Redesigning a small binder against an N-acetyltransferase, trial by trial

The target is an N-acetyltransferase from Actinomycetes.

Target sequence: MTDSSADSPAGNSAESPRDPEIRPAVLADVAAVKAVTDAAYGHYIERIGVVPQPMRADHAAEIAAGRVFVTGEPVVGLVVVEACEGHLFLHSIAVHPDAHGQGVGRRLLAFVDAHARALGLPEVRLYTNGKMWENQRLYPRYGYELVERRVDGPYDRLHYRKRLVR

Starting binder: MKKEKSTEYILTLKLTDKETGEVREKPIRMRFINVPKEEARKKAEETAEQLAEIEKAKFEVEVTITPIYSDDDN

Backbone model:
Amino acid sequence: MTDSSADSPAGNSAESPRDPEIRPAVLADVAAVKAVTDAAYGHYIERIGVVPQPMRADHAAEIAAGRVFVTGEPVVGLVVVEACEGHLFLHSIAVHPDAHGQGVGRRLLAFVDAHARALGLPEVRLYTNGKMWENQRLYPRYGYELVERRVDGPYDRLHYRKRLVR
Amino acid sequence: MKKEKSTEYILTLKLTDKETGEVREKPIRMRFINVPKEEARKKAEETAEQLAEIEKAKFEVEVTITPIYSDDDN
């Protein structure tokens, strides 16, 4: 019998350390999606010399299309995905800096795999900017392989693919 | 015709597993549009070094950079 909780009996409560669900975003989430995206990507503007595409996206349109999934109360993490012929495309993954180090990014990438499998898609594809070197180290750890680097004007994009086993 | 210049390479990573000795090769396409040839080669070499560094924990790594297209050579 624990003696710490005020109103809850011993055992789990709504405030337990259970990870928040990853859910489809709704239009009421537009401001939170923008805030998390801007916080996660804003520091890249100086490094890469352009505004990252996720910060320029029409968040309301992506949410209305069912492409955005969020986690946390308040929202601290998100992915933007699109079902394409033969693959799921990961447009964006964002974790608010205040939520770093808590496994949010790992859970979001696991969700992307599960979502692709649920849709019957055999692989996930993405690209990242060549100056986002953190992502270049991250994606191989999650089973992504680099398949192409394309430099075109200000855009330096590394294209990755993850083939889902089955 | 179109005035864009494209410089392309294939990076071939030959990976020998340090534990099993198994060998595999991974081709990676490098495409540079309107980039000077010297700059494109330098970036291809930098990418090869980065990829080799990622793989060195598990594999002996050999990288070959093979040109495919070069407007400057014609």
């Amino acid at each position: 019998m624990t003696d710490s909780s005020a109103d809850s009996p011993a055992g789990n409560s709504a405030e337990s350390p259970r990870d928040p669900e990853i859910r489809p975003a709704v239009l009421a989430d537009v401001a939170a999606v923008k805030a998390v995206t801007d916080a996660a990507y804003g520091h890249y503007i100086e490094r890469i010399g352009v505004v990252p595409q996720p910060m320029r996206a029409d968040h309301a349109a992506e949410i209305a299309a069912g492409r955005v999934f969020v986690t946390g109360e308040p929202v601290v993490g998100l992915v933007v995905v699109e079902a394409c012929e033969g693959h799921l495309f990961l447009h964006s993954i964002a974790v608010h800096p205040d939520a770093h180090g808590q496994g949010v990014g790992r859970r979001l990438l696991a969700f992307v795999d599960a979502h692709a499998r649920a849709l019957g898609l055999p692989e996930v594809r993405l690209y990242t900017n060549g100056k986002m070197w953190e992502n270049q180290r991250l994606y191989p750890r999650y089973g992504y392989e680099l398949v192409e680097r394309r430099v075109d004007g200000p855009y330096d994009r590394l294209h990755y693919r993850k083939r889902l086993v089955r | 015709m179109k005035k864009e210049k494209s410089t392309e390479y294939i990076l071939t990573l030959k990976l020998t597993d340090k534990e099993t000795g198994e060998v595999r090769e991974k081709p990676i396409r490098m495409r540079f549009i309107n980039v000077p040839k010297e700059e494109a080669r330098k970036k291809a070499e930098e990418t090869a070094e980065q990829l080799a560094e990622i793989e060195k924990a598990k594999f002996e790594v050999e990288v070959t950079i093979t040109p495919i297209y070069s407007d400057d050579d014609n």

No assay was run: the structures are computed, and every effect on binding is a model's prediction.

Trial 1 changed F to M at position 32 of the binder. F32 sits in the second strand, with its ring against the target's V151. Predicted binding verdict, F to M at position 32 in the binder: worsened. The starting design stayed the best so far. M32 still rested on V151, but the binder's I54, over on the first helix, lost its contact with the target's P140. A likely reason is that a thin, flexible chain covers V151 less well than a flat aromatic ring.

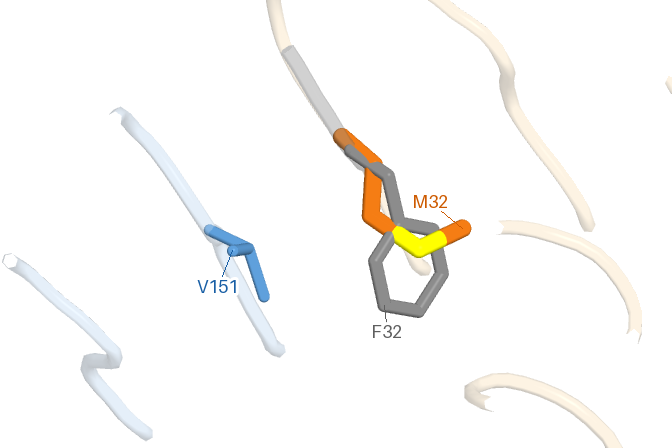
F to M at position 32, with the old side chain in gray, the new one in orange and the target's V151 in blue. The close-ups each come from a single predicted structure, whose polar contacts are dashed; some don't hold up in repeat predictions, and the text doesn't count them.

Trial 2 paired two mutations, R to M at position 29 and K to P at position 43. R29, in the second strand, pairs through its backbone with the target's V147 and R149, and its side chain lies along E148. K43, in the first helix, lies against R149, another positive charge. Due to R to M at position 29 and K to P at position 43, the interaction is predicted to be undermined, and neither was kept. M29 held the same contacts, while the backbone of P43 hydrogen-bonded to R149. Proline fits poorly inside a helix, which may be the cause, but the pair was never split.

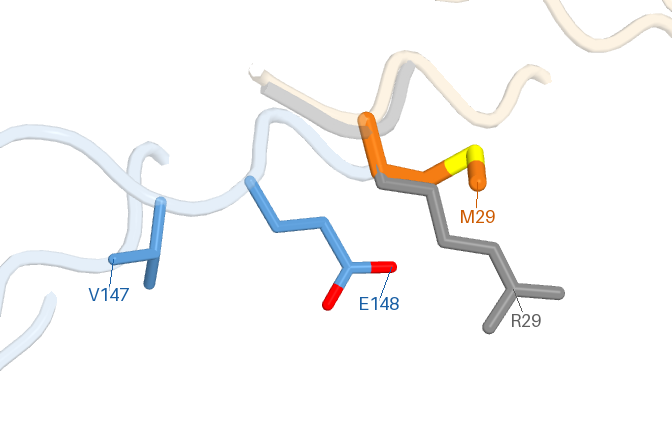
R to M at position 29, beside V147 and E148 of the target.

Trial 3 joined I to P at position 28, in the second strand, with L to V at position 51, in the first helix. Both old residues pack against the target's L146, from different parts of the binder. The grip of this double variant on the target loosens, by the model's estimate, and the best design so far was unchanged. P28 reached L146 and V147, but V51 was almost out of touch with L146. Valine is shorter than leucine, which probably explains that gap; how much each mutation cost is unknown.

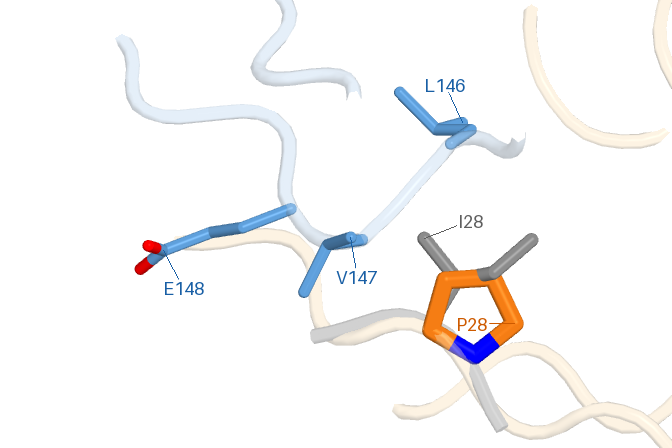
I to P at position 28, beside L146, V147 and E148 of the target.

Trial 4 combined E to K at position 19, in a loop away from the target, with R to T at position 31. R31, in the second strand, forms a salt bridge with the target's E148, pairs through its backbone with R149 and V151, and lies close to the like-charged R150. Predicted binding verdict, E to K at position 19 and R to T at position 31 in the binder: steady. Neither mutation was carried forward. K19 still touched nothing lasting. T31 kept the backbone pairing and made a hydrogen bond to E148, so a small polar side chain may be enough here.

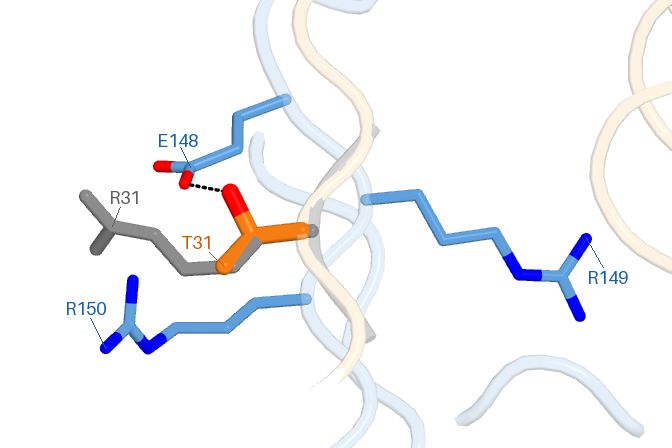
R to T at position 31, beside E148, R149 and R150 of the target.

Trial 5 brought F to Y at position 32 together with I to T at position 54. F32 covers the target's V151, and I54, on the first helix, covers P140. Due to F to Y at position 32 and I to T at position 54, the interaction is predicted to be badly undermined, and the best design so far stood. Y32 stayed on V151, but T54 lost P140, and R31 lost its salt bridge with E148. Threonine is smaller and more polar than isoleucine, a plausible part of the loss, though the two mutations can't be told apart.

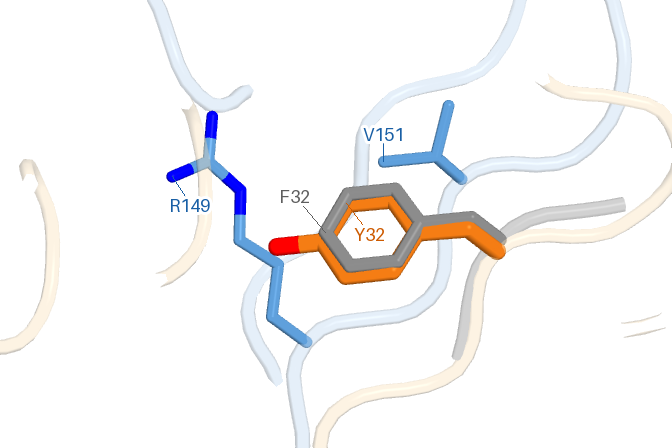
F to Y at position 32, beside R149 and V151 of the target.

Trial 6 changed T to R at position 47. T47, on the first helix, makes a hydrogen bond to the target's R149. The grip of the T to R variant at position 47 loosens a great deal in the prediction, and threonine stayed. The model found no dependable placement for R47. A long, positively charged side chain next to R149 probably meets both crowding and repulsion.

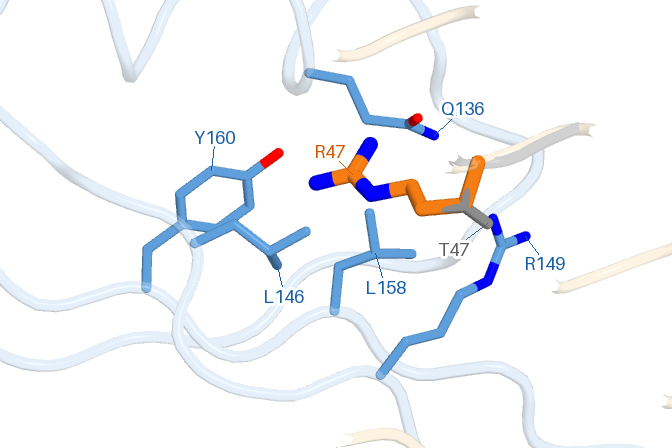
T to R at position 47, laid onto the earlier design's pose, near Q136, L146, R149, L158 and Y160 of the target.

Trial 7 changed M to F at position 30. M30, in the second strand, lies against the target's R149. Predicted binding verdict, M to F at position 30 in the binder: much worsened. Methionine was retained. F30 still lay against R149, while R31 nearby lost its salt bridge with E148. The rigid ring may adapt less easily to this spot than methionine's flexible chain.

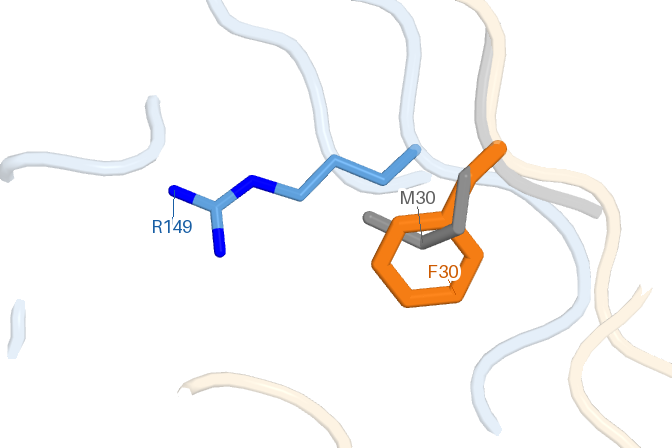
M to F at position 30, beside R149 of the target.

Trial 8 put I to Y at position 28 together with R to V at position 31. I28 packs against the target's L146; R31 bridges to E148 and pairs through its backbone with R149 and V151. Due to I to Y at position 28 and R to V at position 31, the interaction is predicted to be severely undermined, and both were dropped. Neither new residue could be placed reliably, so there are no contacts to reason from. Valine does remove the charge that faced E148, but the tyrosine could be just as responsible.

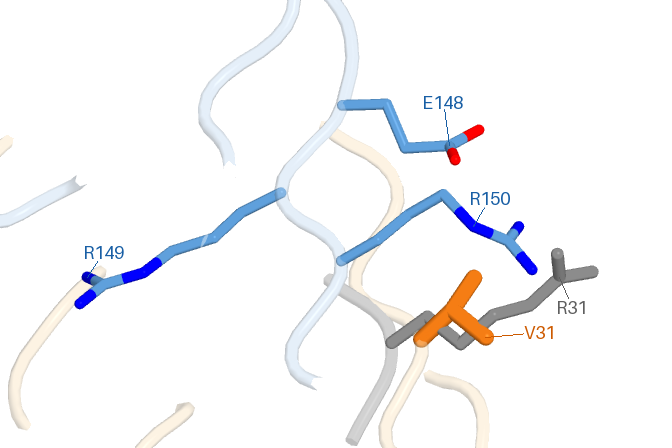
R to V at position 31, beside E148, R149 and R150 of the target.

Trial 9 changed I to L at position 28, again where the binder's second strand meets L146. The grip of the I to L variant at position 28 loosens sharply, the model predicts, and isoleucine stayed. L28 actually touched more of the target: L146, V147 and E148. Elsewhere, R31 lost its bridge to E148 and I54 lost P140. The two side chains are equally greasy and equal in size, so their different branching may matter, but the contacts alone don't account for so large a drop.

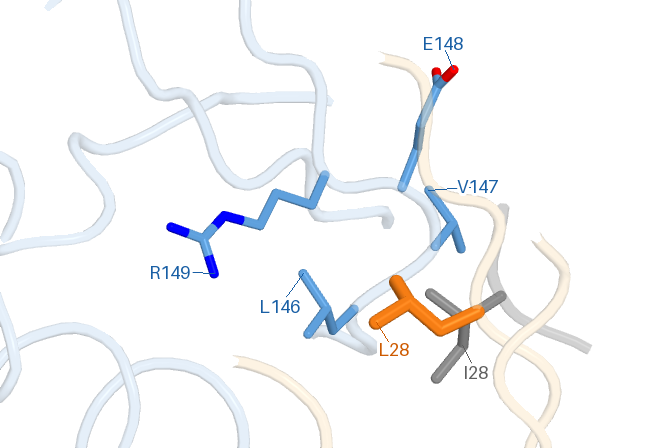
I to L at position 28, beside L146, V147, E148 and R149 of the target.

Trial 10 changed Q to M at position 50. Q50, on the first helix, only grazes the target's Q136 and R149. Predicted binding verdict, Q to M at position 50 in the binder: improved. This mutation was carried forward, making a new best design so far. M50 made light contact with Q136 and L158, and R31 no longer bridged to E148. Swapping a polar side chain for a greasy one near L158 is a reasonable explanation.

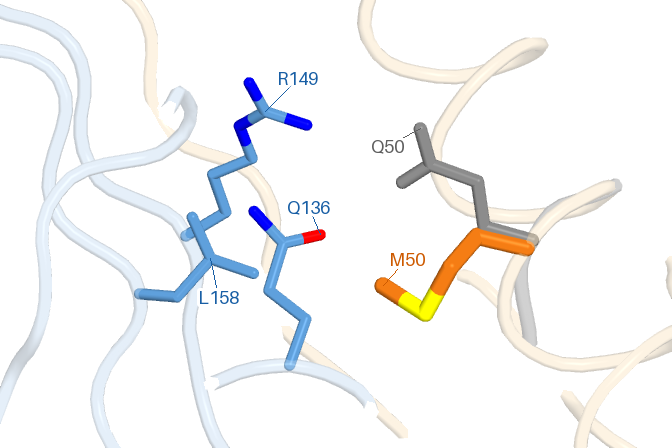
Q to M at position 50, beside Q136, R149 and L158 of the target.

Trial 11, now built on M50, combined R to E at position 29 with F to Y at position 32. R29 lies along the target's E148 and pairs through its backbone with V147 and R149; F32 covers V151. Due to R to E at position 29 and F to Y at position 32, the interaction is predicted to be heavily undermined, and the M50 design remained the best. The backbone pairing survived and Y32 kept V151, but E29 now faced E148, and K43 lost a salt bridge with D156. Two negative charges side by side probably hurt, though tyrosine's share is unknown.

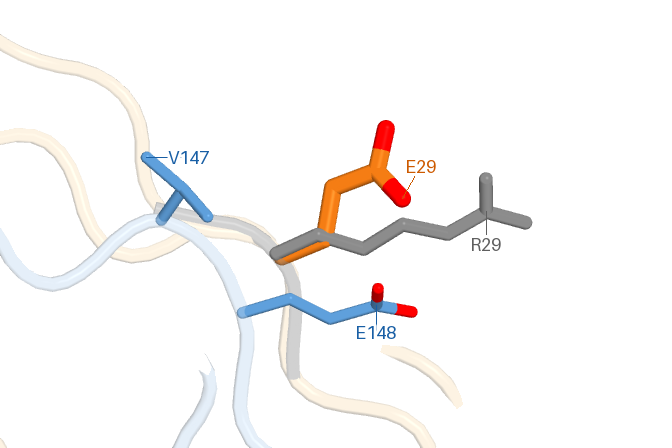
R to E at position 29, beside V147 and E148 of the target.

Trial 12 joined I to L at position 28 with V to Y at position 35. I28 rests on the target's L146 and V147, and V35, in a loop, rests on V151. The grip of this double variant loosens greatly, according to the model, and neither mutation was kept. L28 added contact with E148, Y35 stayed on V151, and I54 lost P140. Leucine at position 28 had already done badly alone, so it may account for much of this; the tyrosine's part is unclear.

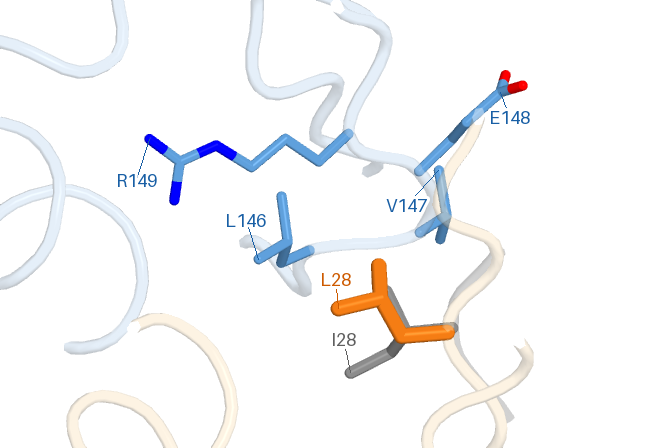
I to L at position 28 in the M50 design, beside L146, V147, E148 and R149 of the target.

Trial 13 paired I to V at position 54 with E to Y at position 55, neighbors on the first helix. I54 packs against the target's P140, while E55 has no lasting contact. Predicted binding verdict, I to V at position 54 and E to Y at position 55 in the binder: improved. Both were carried forward alongside M50. V54 covered R137 as well as P140, Y55 lightly met P140, Y144 and E145, and the binder's R24 gained a salt bridge with E145. Trading a negative charge for an aromatic ring near E145 may have helped, but the credit can't be divided.

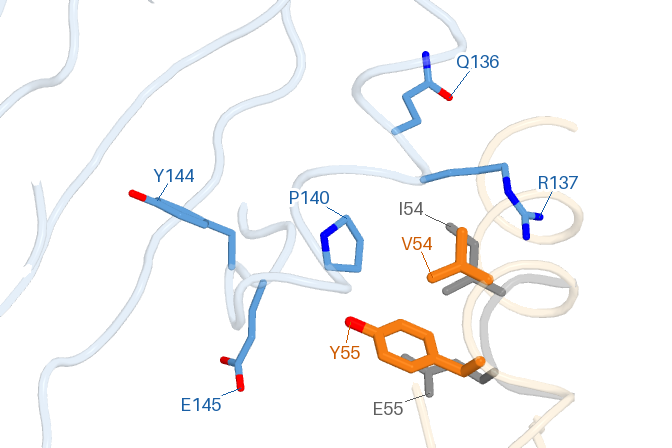
I to V at position 54 and E to Y at position 55, near Q136, R137, P140, Y144 and E145 of the target.

Trial 14 changed L to T at position 51, where leucine packs against the target's L146. Due to L to T at position 51, the interaction is predicted to be undermined, and leucine stayed. T51 hardly reached L146, and R24 lost its bridge to E145. A short, partly polar side chain is likely a poor partner for a greasy leucine.

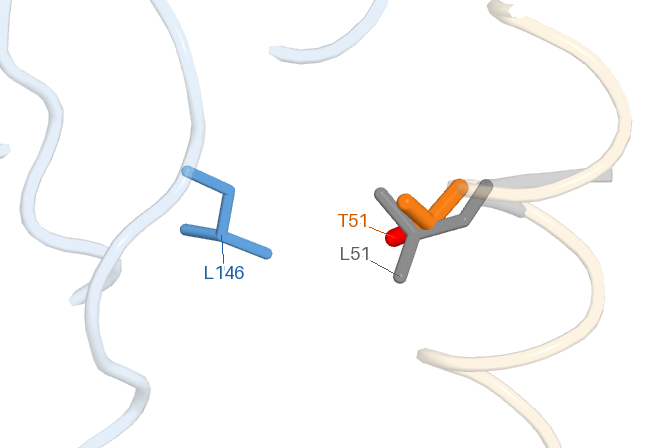
L to T at position 51, beside L146 of the target.

Trial 15 changed R to K at position 31. In the best design so far, R31 pairs through its backbone with the target's R149 and V151 and sits near R150. The grip of the R to K variant at position 31 neither tightens nor loosens in the prediction, and arginine was kept. K31 held the same backbone pairing, which may be what counts most here.

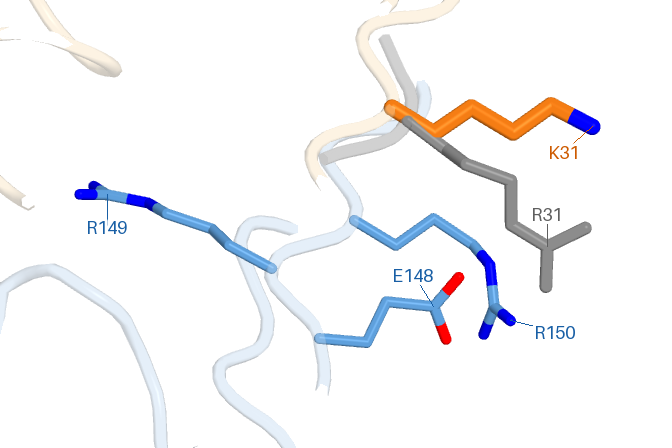
R to K at position 31, beside E148, R149 and R150 of the target.

Trial 16 changed R to D at position 24, in the second strand, where arginine forms a salt bridge with the target's E145. Predicted binding verdict, R to D at position 24 in the binder: steady. The mutation was not adopted. D24 had no lasting contact, and K26 came near the like-charged R163. The lost bridge apparently contributed little, perhaps because it lay exposed to water.

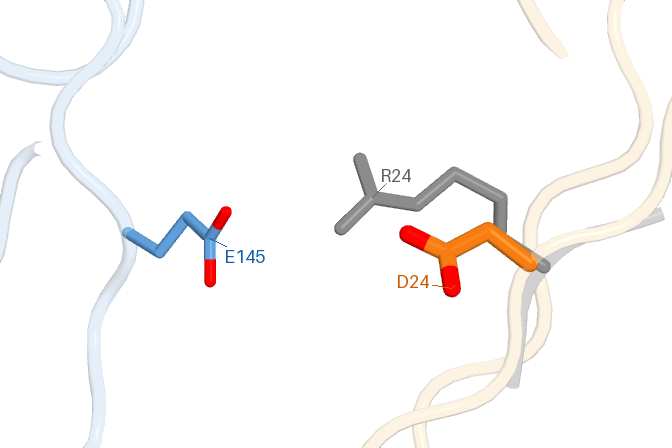
R to D at position 24, beside E145 of the target.

Trial 17 changed L to Y at position 51, the helix residue that packs against L146. Due to L to Y at position 51, the interaction is predicted to be strongly undermined, and leucine remained. Y51 still met L146, while R24 lost its bridge to E145. The likelier problem is bulk, since tyrosine needs more room than leucine.

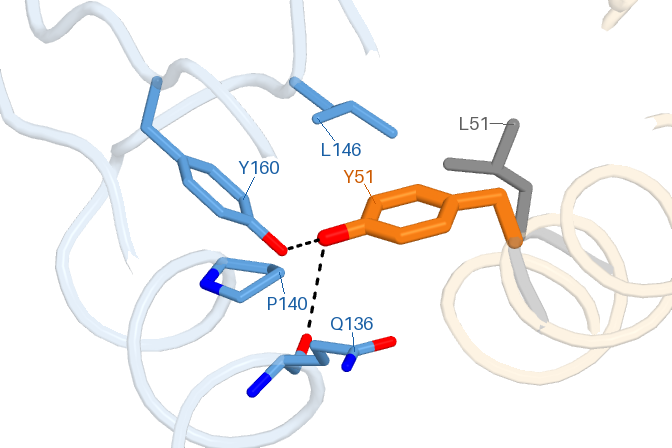
L to Y at position 51, near Q136, P140, L146 and Y160 of the target.

Trial 18 combined R to H at position 24 with R to N at position 29. R24 bridges to the target's E145; R29 lies along E148 and pairs through its backbone with V147 and R149. The grip of this double variant neither tightens nor loosens, by the model's reckoning, and neither mutation was taken up. H24 lost E145, but N29 kept all of R29's contacts. An uncharged polar residue seems to be tolerated beside E148.

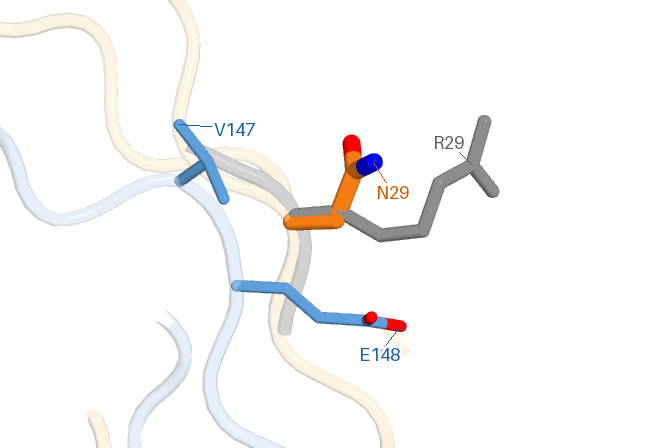
R to N at position 29, beside V147 and E148 of the target.

Trial 19 changed T to Q at position 47, where threonine hydrogen-bonds to the target's R149. Predicted binding verdict, T to Q at position 47 in the binder: steady. Threonine stayed. Q47 hydrogen-bonded to both Q136 and R149 and rested on L146, but L51 lost L146 and K43 lost its bridge to D156. These gains and losses may roughly cancel.

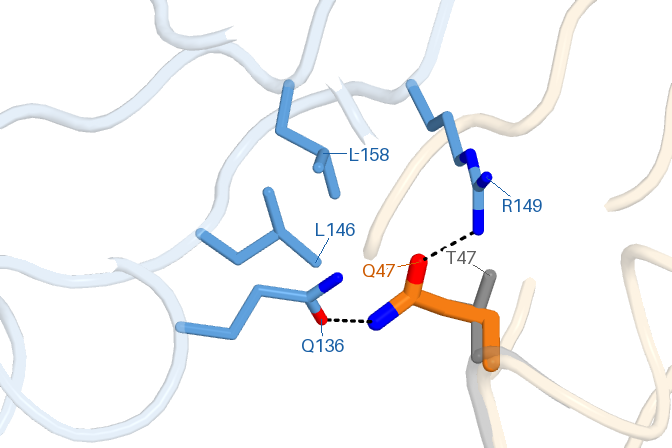
T to Q at position 47, near Q136, L146, R149 and L158 of the target.

The best design overall is the one from trial 13, carrying M50, V54 and Y55. It is predicted to bind far better than the starting design.

Final binder: MKKEKSTEYILTLKLTDKETGEVREKPIRMRFINVPKEEARKKAEETAEMLAEVYKAKFEVEVTITPIYSDDDN

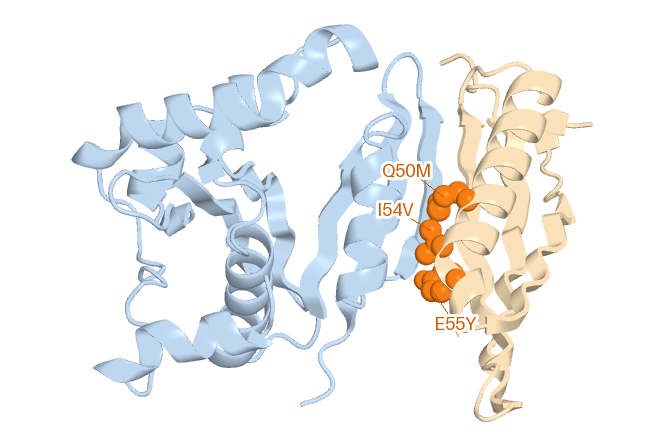
The whole final complex, with the target in pale blue, the binder in pale orange and the side chains that differ from the start as orange spheres.

What does this target want from a binder? The predictions favor a strand that pairs along the target's V147, R149 and V151, with a helix packed beside it. On the strand, position 28 wants isoleucine: leucine alone was costly, and proline and tyrosine fared badly in pairs. Position 30 favors flexible methionine over phenylalanine. Position 32 favors phenylalanine over methionine, while tyrosine appeared only in pairs that did poorly.

On the helix, position 51 needs leucine, long enough to reach L146 but not as bulky as tyrosine. Position 47 suits a neutral polar residue, threonine or glutamine, and not arginine beside R149. Methionine at position 50 helped by itself; valine at 54 and tyrosine at 55 helped as a pair.

Charged side chains at the strand's edge look more replaceable. Position 24 tolerated aspartate, and position 31 tolerated lysine and, in a pair, threonine. Position 29 accepted asparagine in a pair, but glutamate facing E148 is best avoided, with some doubt because it was never tried alone. The same caution applies to proline in the helix at position 43.